# Editing a nanobody against a DUF4878 lipoprotein

The starting design is a 118-residue nanobody modelled against a DUF4878 domain-containing lipoprotein from Arcobacteraceae.

Target sequence, possibly a single domain of the protein: MKTTIKVSILALSSAILFTACGGESPKDATEKFYNSLKNGDVATFKKYSTDSTQRLMGLTFTMGCFDKDLKQENELSACMKTIFKDLNSFKVVDVKENSKVNATVIVEEKTKDNVKNNILELEKLEDQWKVSINK

Starting binder: QVQLVQSGGGLVQAGGSLRLSCAASVRLSDLPLMGWYRQAPGKQRELVADILIDGRTKYADSGKGRFTISRDNAKNTVYLQMNRLKPEDTAVYYCHAPGFLDLWDDAWGQGTQVTVSS

Predicted starting complex, target first:
């Protein structure tokens, strides 16, 4: 798979300018999103994901935790920890700010026996970067 | 707002069979889990069967081996086939699609009476 190193350098420059204004960067938002999943932090998950992302991930949670009542935050929290228990670590390895309100972030995910990259799209809604999964 | 409309049910003699149907107002591909619950007079509502979009199923012990849940995505309908019915299966049966956070609520069918006479 081709890396986006050149795009990373350009996106990093844009991210630096962005964070100099006191706002969160796409990297920061991505890290918050991932940590929310690992820790079962429902409030943070909601804050850093679009409604479409929440809907699509709701399918994943329902498939993985179908004996839980996922209207209840404590049960969803437990579900998140269960589904993401094998994610040992993650690292943002590339950021491309495509515009003031759109970014692409590449995350390296490590499980016990596997390393893979995940490509995330982020959009900025009401001054808040959110993970955006559109179909 | 997801709407679930049930059909089937009625009076049947012990040993008989019934098939319940539950039609959804949205595509079943948007409902990753559907199920059937029942409530007998004076008892709490209890799970009967669940079915996931990928076909995995879960059955309560009371109907295991006698009841079969299935889904037909083309018809947006989930079925409960109930065989070898017993008087203790007498209840109001509800189909169900679970909610998720504050994005959507649980949806319940209107209820279908099943009465099994001895």

Residues are numbered sequentially along each chain, without an antibody numbering scheme. Every structure and binding outcome here is computed, and none is measured.

The binder's CDR1 and CDR2 loops cover a largely nonpolar patch formed by target L59, T62, M63 and F66. In CDR3, binder F100 nestles among target G58, F61, L70 and L76, while binder L101 hydrogen-bonds through its backbone to the target loop carrying L70 and K71. Binder D102 and D105 form salt bridges with target K46 and K71, respectively.

## 1. L31->I

The predicted consequence of L31->I for complex formation is a gain over the starting design. Neither leucine nor isoleucine keeps a lasting contact with the target from this CDR1 position, so the contacts do not explain the result. Isoleucine branches closer to the backbone and might influence the loop's shape. The edit is carried forward as the running best.

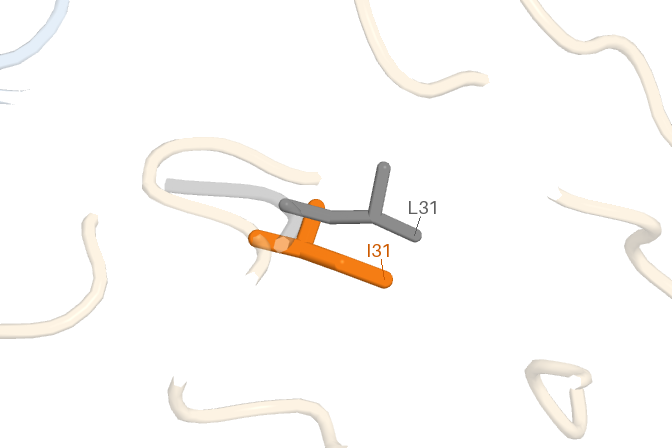
Binder L31->I, with the old side chain gray and the new one orange; target residues, blue in close-ups, are too distant to appear here. These views use one predicted model apiece and draw its polar contacts as dashes; the text follows the consensus of the predictions, so the two can differ.

## 2. D105->R

If the binder takes on D105->R, its engagement with the target is expected to be severely impaired. In the running best, this CDR3 aspartate pairs with target K71, whereas the arginine design cannot be placed reliably on the target. A likely reason is that the edit sets one positive charge against another. D105 stays.

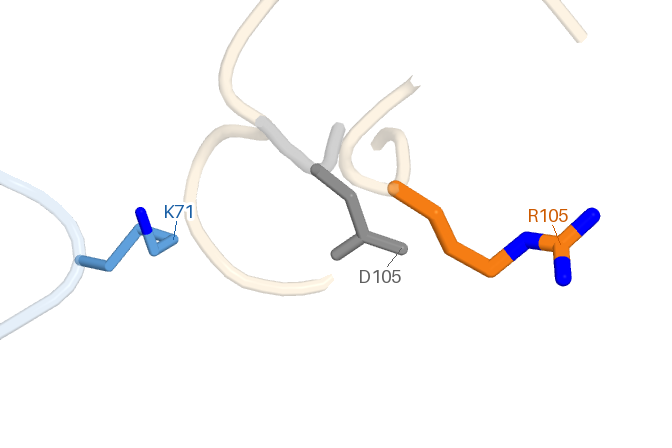
Binder D105->R beside target K71.

## 3. D102->E, D105->P and D106->A

Together, D102->E, D105->P and D106->A leave the binder's modelled hold far looser than that of the running best. Before these CDR3 edits, binder D102 and D105 bridge to target K46 and K71, and binder D106 just grazes K71. Afterward, no dependable binding arrangement emerges.

Glutamate keeps the charge but lengthens the side chain, proline removes a charge and constrains the backbone, and alanine removes another charge. Any of these could contribute, and all are dropped.

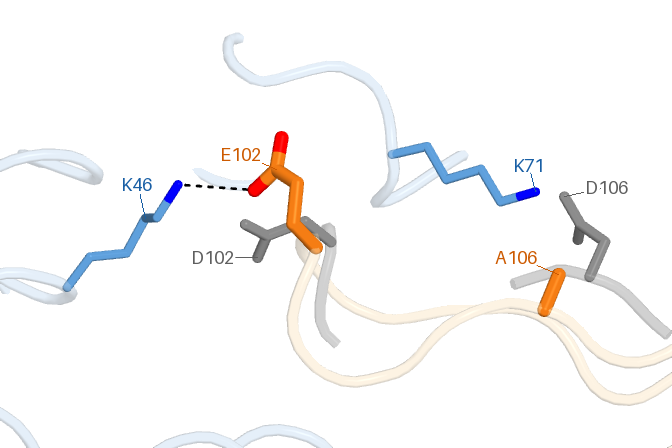
Binder D102->E and D106->A with target K46 and K71.

## 4. P32->D, L52->S and L101->G

The calculations indicate that P32->D, L52->S and L101->G together strongly disfavor complex formation. In the running best, binder P32 rests on target L59 and T62, and binder L52 on target M63 and F66. Binder L101 lies against target K46 and L76.

The edited binder's position is uncertain, and the design is set aside. Stripping nonpolar surface from all three CDRs plausibly costs too much packing, and glycine may also loosen the backbone that bonds to the target loop.

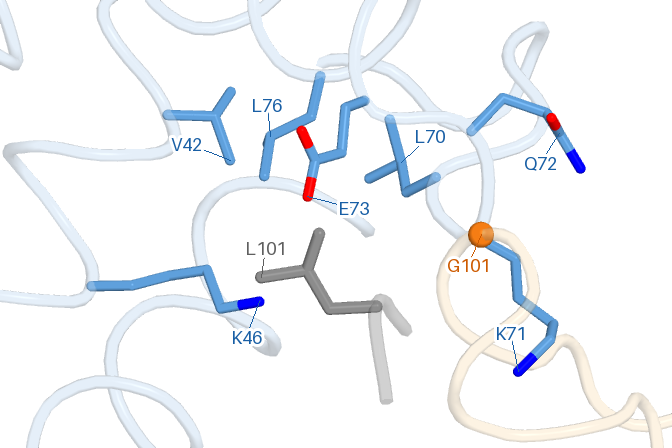
Binder L101->G, overlaid on the earlier design's pose, near target V42, K46, L70, K71 and L76.

## 5. L33->V

L33->V renders the binder stickier toward the target in the prediction. This CDR1 residue touches target T62 and F66 both before and after the edit. New contacts appear elsewhere: binder P32 meets target M63, binder D50 meets target F66, and binder W104 meets target L59. The shorter, still nonpolar side chain may let the surrounding surfaces settle closer. V33 joins I31 in the running best.

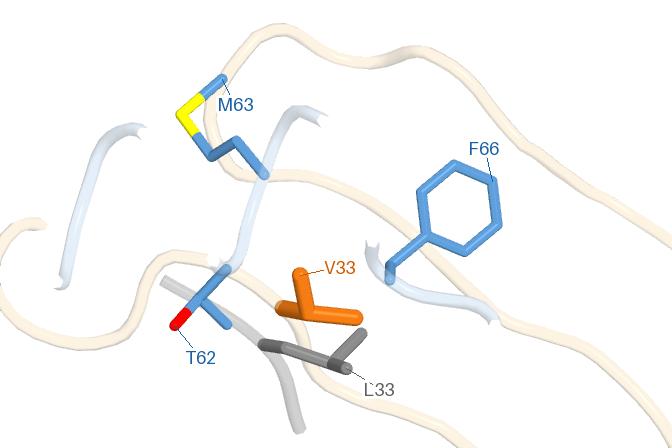
Binder L33->V with target T62, M63 and F66.

## 6. L52->Y, I53->N and F100->G

Set against the running best, the design with L52->Y, I53->N and F100->G is far inferior in predicted binding. Beforehand, binder L52 and I53 both lean on target M63, and binder F100 fills the space among target G58, F61, L70 and L76. The edited design yields no trustworthy complex. Losing the aromatic ring is a reasonable suspect, but its effect cannot be separated here from the CDR2 edits. None is kept.

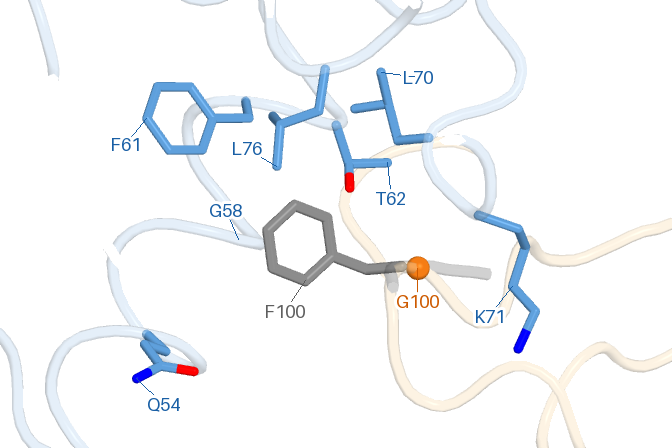
Binder F100->G, superimposed on the earlier design's pose, among target G58, F61, L70 and L76.

## 7. L52->N, L101->F and D105->Y

For L52->N, L101->F and D105->Y, the computed consequence is a large loss in complex formation. Asparagine puts a polar group where binder L52 meets target M63 and F66. Phenylalanine adds bulk where binder L101 fits against target K46 and L76, and tyrosine removes the charge that pairs with target K71. Without a credible placement for this design, its new contacts are unknown, and no single edit can be blamed. The running best stands.

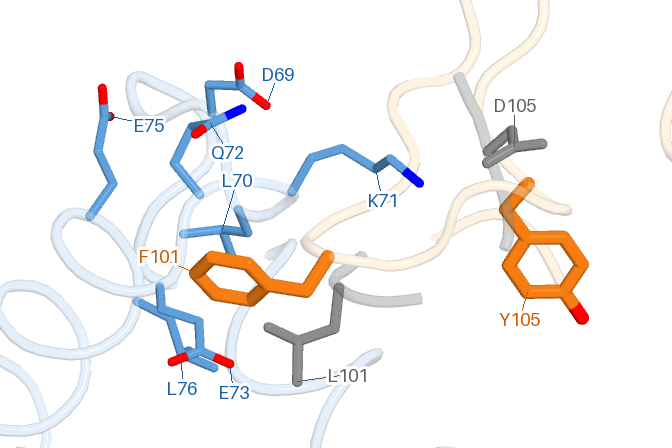
Binder L101->F and D105->Y, laid over the earlier design's pose, near target D69, L70, K71 and L76.

## 8. R56->S

With R56->S, engagement with the target is predicted to be impaired. In the running best this CDR2 arginine only brushes target M63, and serine makes no persistent contact. Nearby binder D54 also loses its packing against M63, which suggests that arginine helps position the loop. The edit is not adopted from this design.

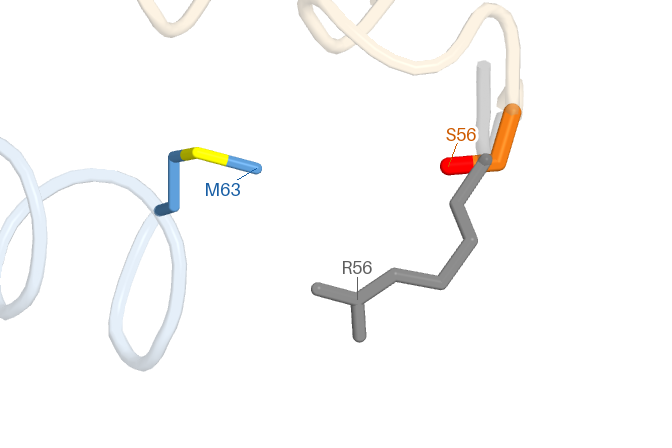
Binder R56->S near target M63.

## 9. L52->Q

L52->Q leaves the predicted hold on the target looser. Binder L52 reaches both target M63 and F66, whereas glutamine keeps only M63. Binder V33 gains a contact with M63, apparently without making up the difference. A polar amide probably suits this methionine and aromatic ring less well than a hydrocarbon does, and the edit is discarded.

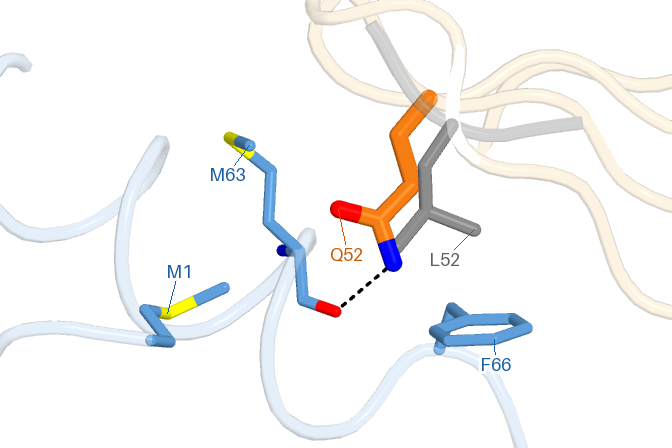
Binder L52->Q with target M1, M63 and F66.

## 10. D54->W

According to the calculations, D54->W disfavors complex formation. Both side chains touch target M63 from CDR2, but the surrounding contacts shift. Binder V33 gains target M63 and binder F100 gains target T62, while binder P32 loses T62 and binder L52 loses target F66. The bulky ring seems to redistribute packing without improving it, so D54 remains.

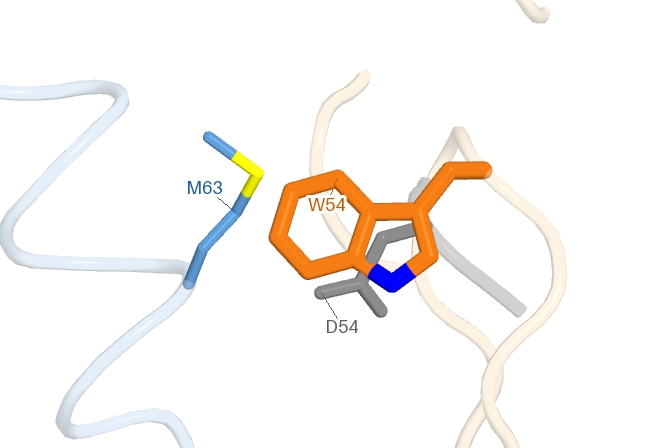
Binder D54->W beside target M63.

## 11. F100->L

F100->L makes the binder far less sticky toward the target in the model. Phenylalanine contacts target G58, F61, L70 and L76, while the leucine design finds no convincing placement. This lone edit suggests that being nonpolar is not enough here. Target G58 has no side chain, leaving room that a broad, flat ring probably fills better. F100 is retained.

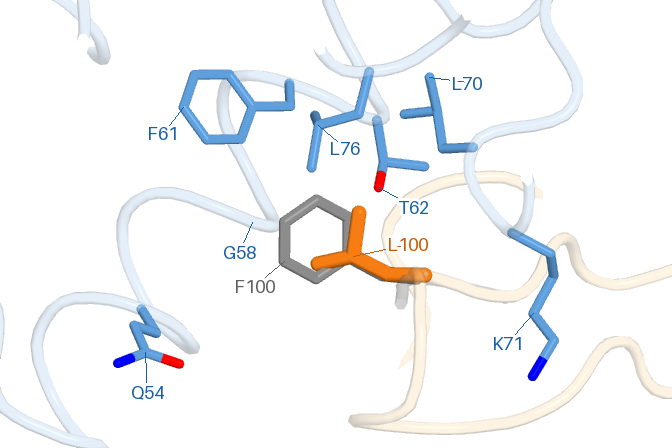
Binder F100->L among target G58, F61, L70 and L76.

## 12. W104->E

Compared with the running best, the W104->E design shows greatly inferior predicted binding. The CDR3 tryptophan lies across target R55, G58 and L59, and glutamate trades that coverage for a salt bridge with R55.

Other contacts appear, including a hydrogen bond from binder R56 to the backbone of target M63. However, target L70 loses both its packing with binder F100 and its backbone hydrogen bond with binder L101. The new charge pair appears to be poor compensation for a lost ring and a disturbed CDR3, and W104 stays.

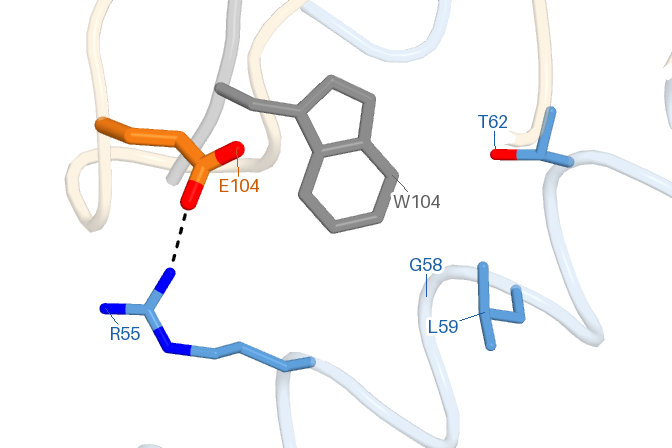
Binder W104->E with target R55, G58, L59 and T62.

## 13. L103->Y

L103->Y brings a predicted loss in complex formation. This CDR3 leucine rests against target Q54 and R55, and its backbone hydrogen-bonds to R55. Tyrosine keeps that packing, reaches target D51, and hydrogen-bonds to D51 and Q54, but the backbone bond is gone. Polar groups must give up bonds with water to pair with each other, so the new bonds may bring little net benefit. L103 is kept.

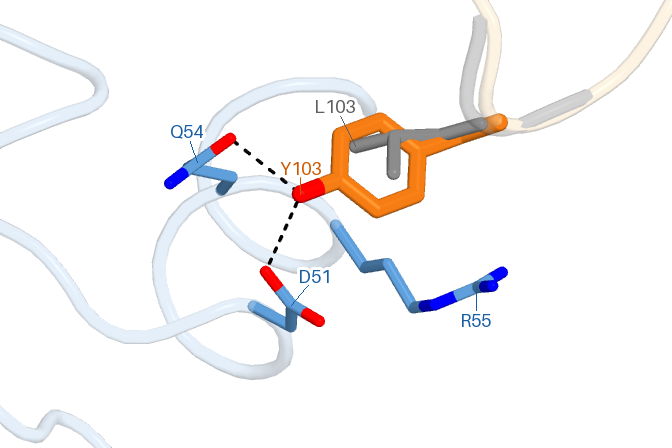
Binder L103->Y with target D51, Q54 and R55.

## 14. G99->N

If the binder takes on G99->N, its engagement is expected to be greatly impaired. Binder G99 only skims target L70 and K71, yet the asparagine design cannot be positioned with confidence. Such light contacts do not explain the size of the effect. Glycine may allow a close approach or a backbone bend that seats neighboring F100 and L101. The edit is rejected.

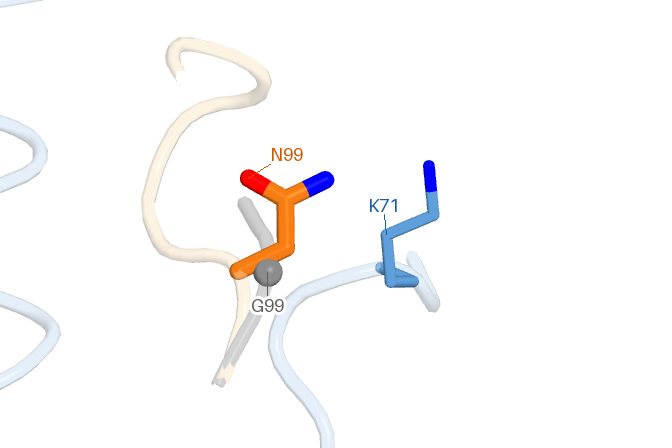
Binder G99->N, overlaid on the earlier design's pose, beside target K71.

## 15. D50->L, L52->I and R56->S

Together, D50->L, L52->I and R56->S leave the predicted hold tighter than that of the running best. In CDR2, binder D50 touches target F66, whereas its leucine replacement meets target M63. Binder position 52 exchanges target F66 for L59 while keeping M63. Binder S56 loses arginine's faint contact with M63.

The binder's framework also joins in: Y37 hydrogen-bonds to the backbone of target F66, and L47 packs against that residue. Binder K58 gains a hydrogen bond to the backbone of target M63, while binder P32 leaves target L59, T62 and M63.

A more nonpolar CDR2 may let the binder reseat on this patch, though no edit can take individual credit. R56->S is unfavorable alone in design 8, so its cost may be outweighed or altered here. All three edits are carried forward.

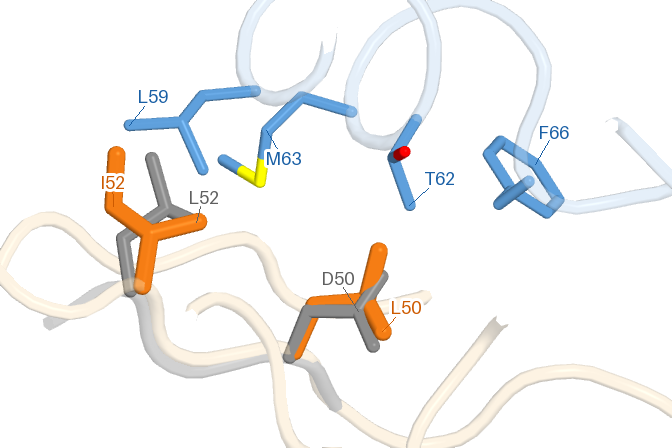
Binder L52->I and D50->L, with the old binder laid onto the new pose, near target L59, T62, M63 and F66.

## The final design

The overall best is design 15, which carries L31->I, L33->V, D50->L, L52->I and R56->S. Its predicted binding is far better than the starting design's, and its interface is modelled with confidence.

Final binder: QVQLVQSGGGLVQAGGSLRLSCAASVRLSDIPVMGWYRQAPGKQRELVALIIIDGSTKYADSGKGRFTISRDNAKNTVYLQMNRLKPEDTAVYYCHAPGFLDLWDDAWGQGTQVTVSS

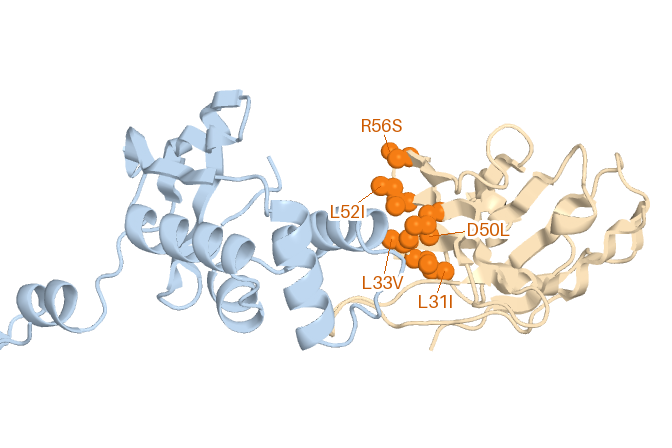
The whole final complex, with the target pale blue, the binder pale orange, and side chains that differ from the start as orange spheres.

## What this target wants from a binder

In CDR3, the predictions favor aromatic rings at binder F100, among target G58, F61, L70 and L76, and at binder W104, across target R55, G58 and L59. They also favor glycine at binder position 99, leucine at 103, and a negative charge at 105 facing target K71. Binder L101 supplies packing and backbone hydrogen bonds, although it is never edited alone. The starting salt bridge from binder D102 is absent from the final interface.

Over target L59, T62, M63 and F66, the predictions favor branched nonpolar side chains: binder V33, and binder L50 and I52 as tested together with S56. Binder Y37, L47, K58 and P98 complete the contact with this patch.

The predictions argue against shrinking the binder's CDR3 rings, reversing the charge at 105, making 52 polar, or adding bulk at 54, 99 or 103. They also argue against accepting a new salt bridge or side-chain hydrogen bond at the expense of CDR3's existing packing and backbone bonds.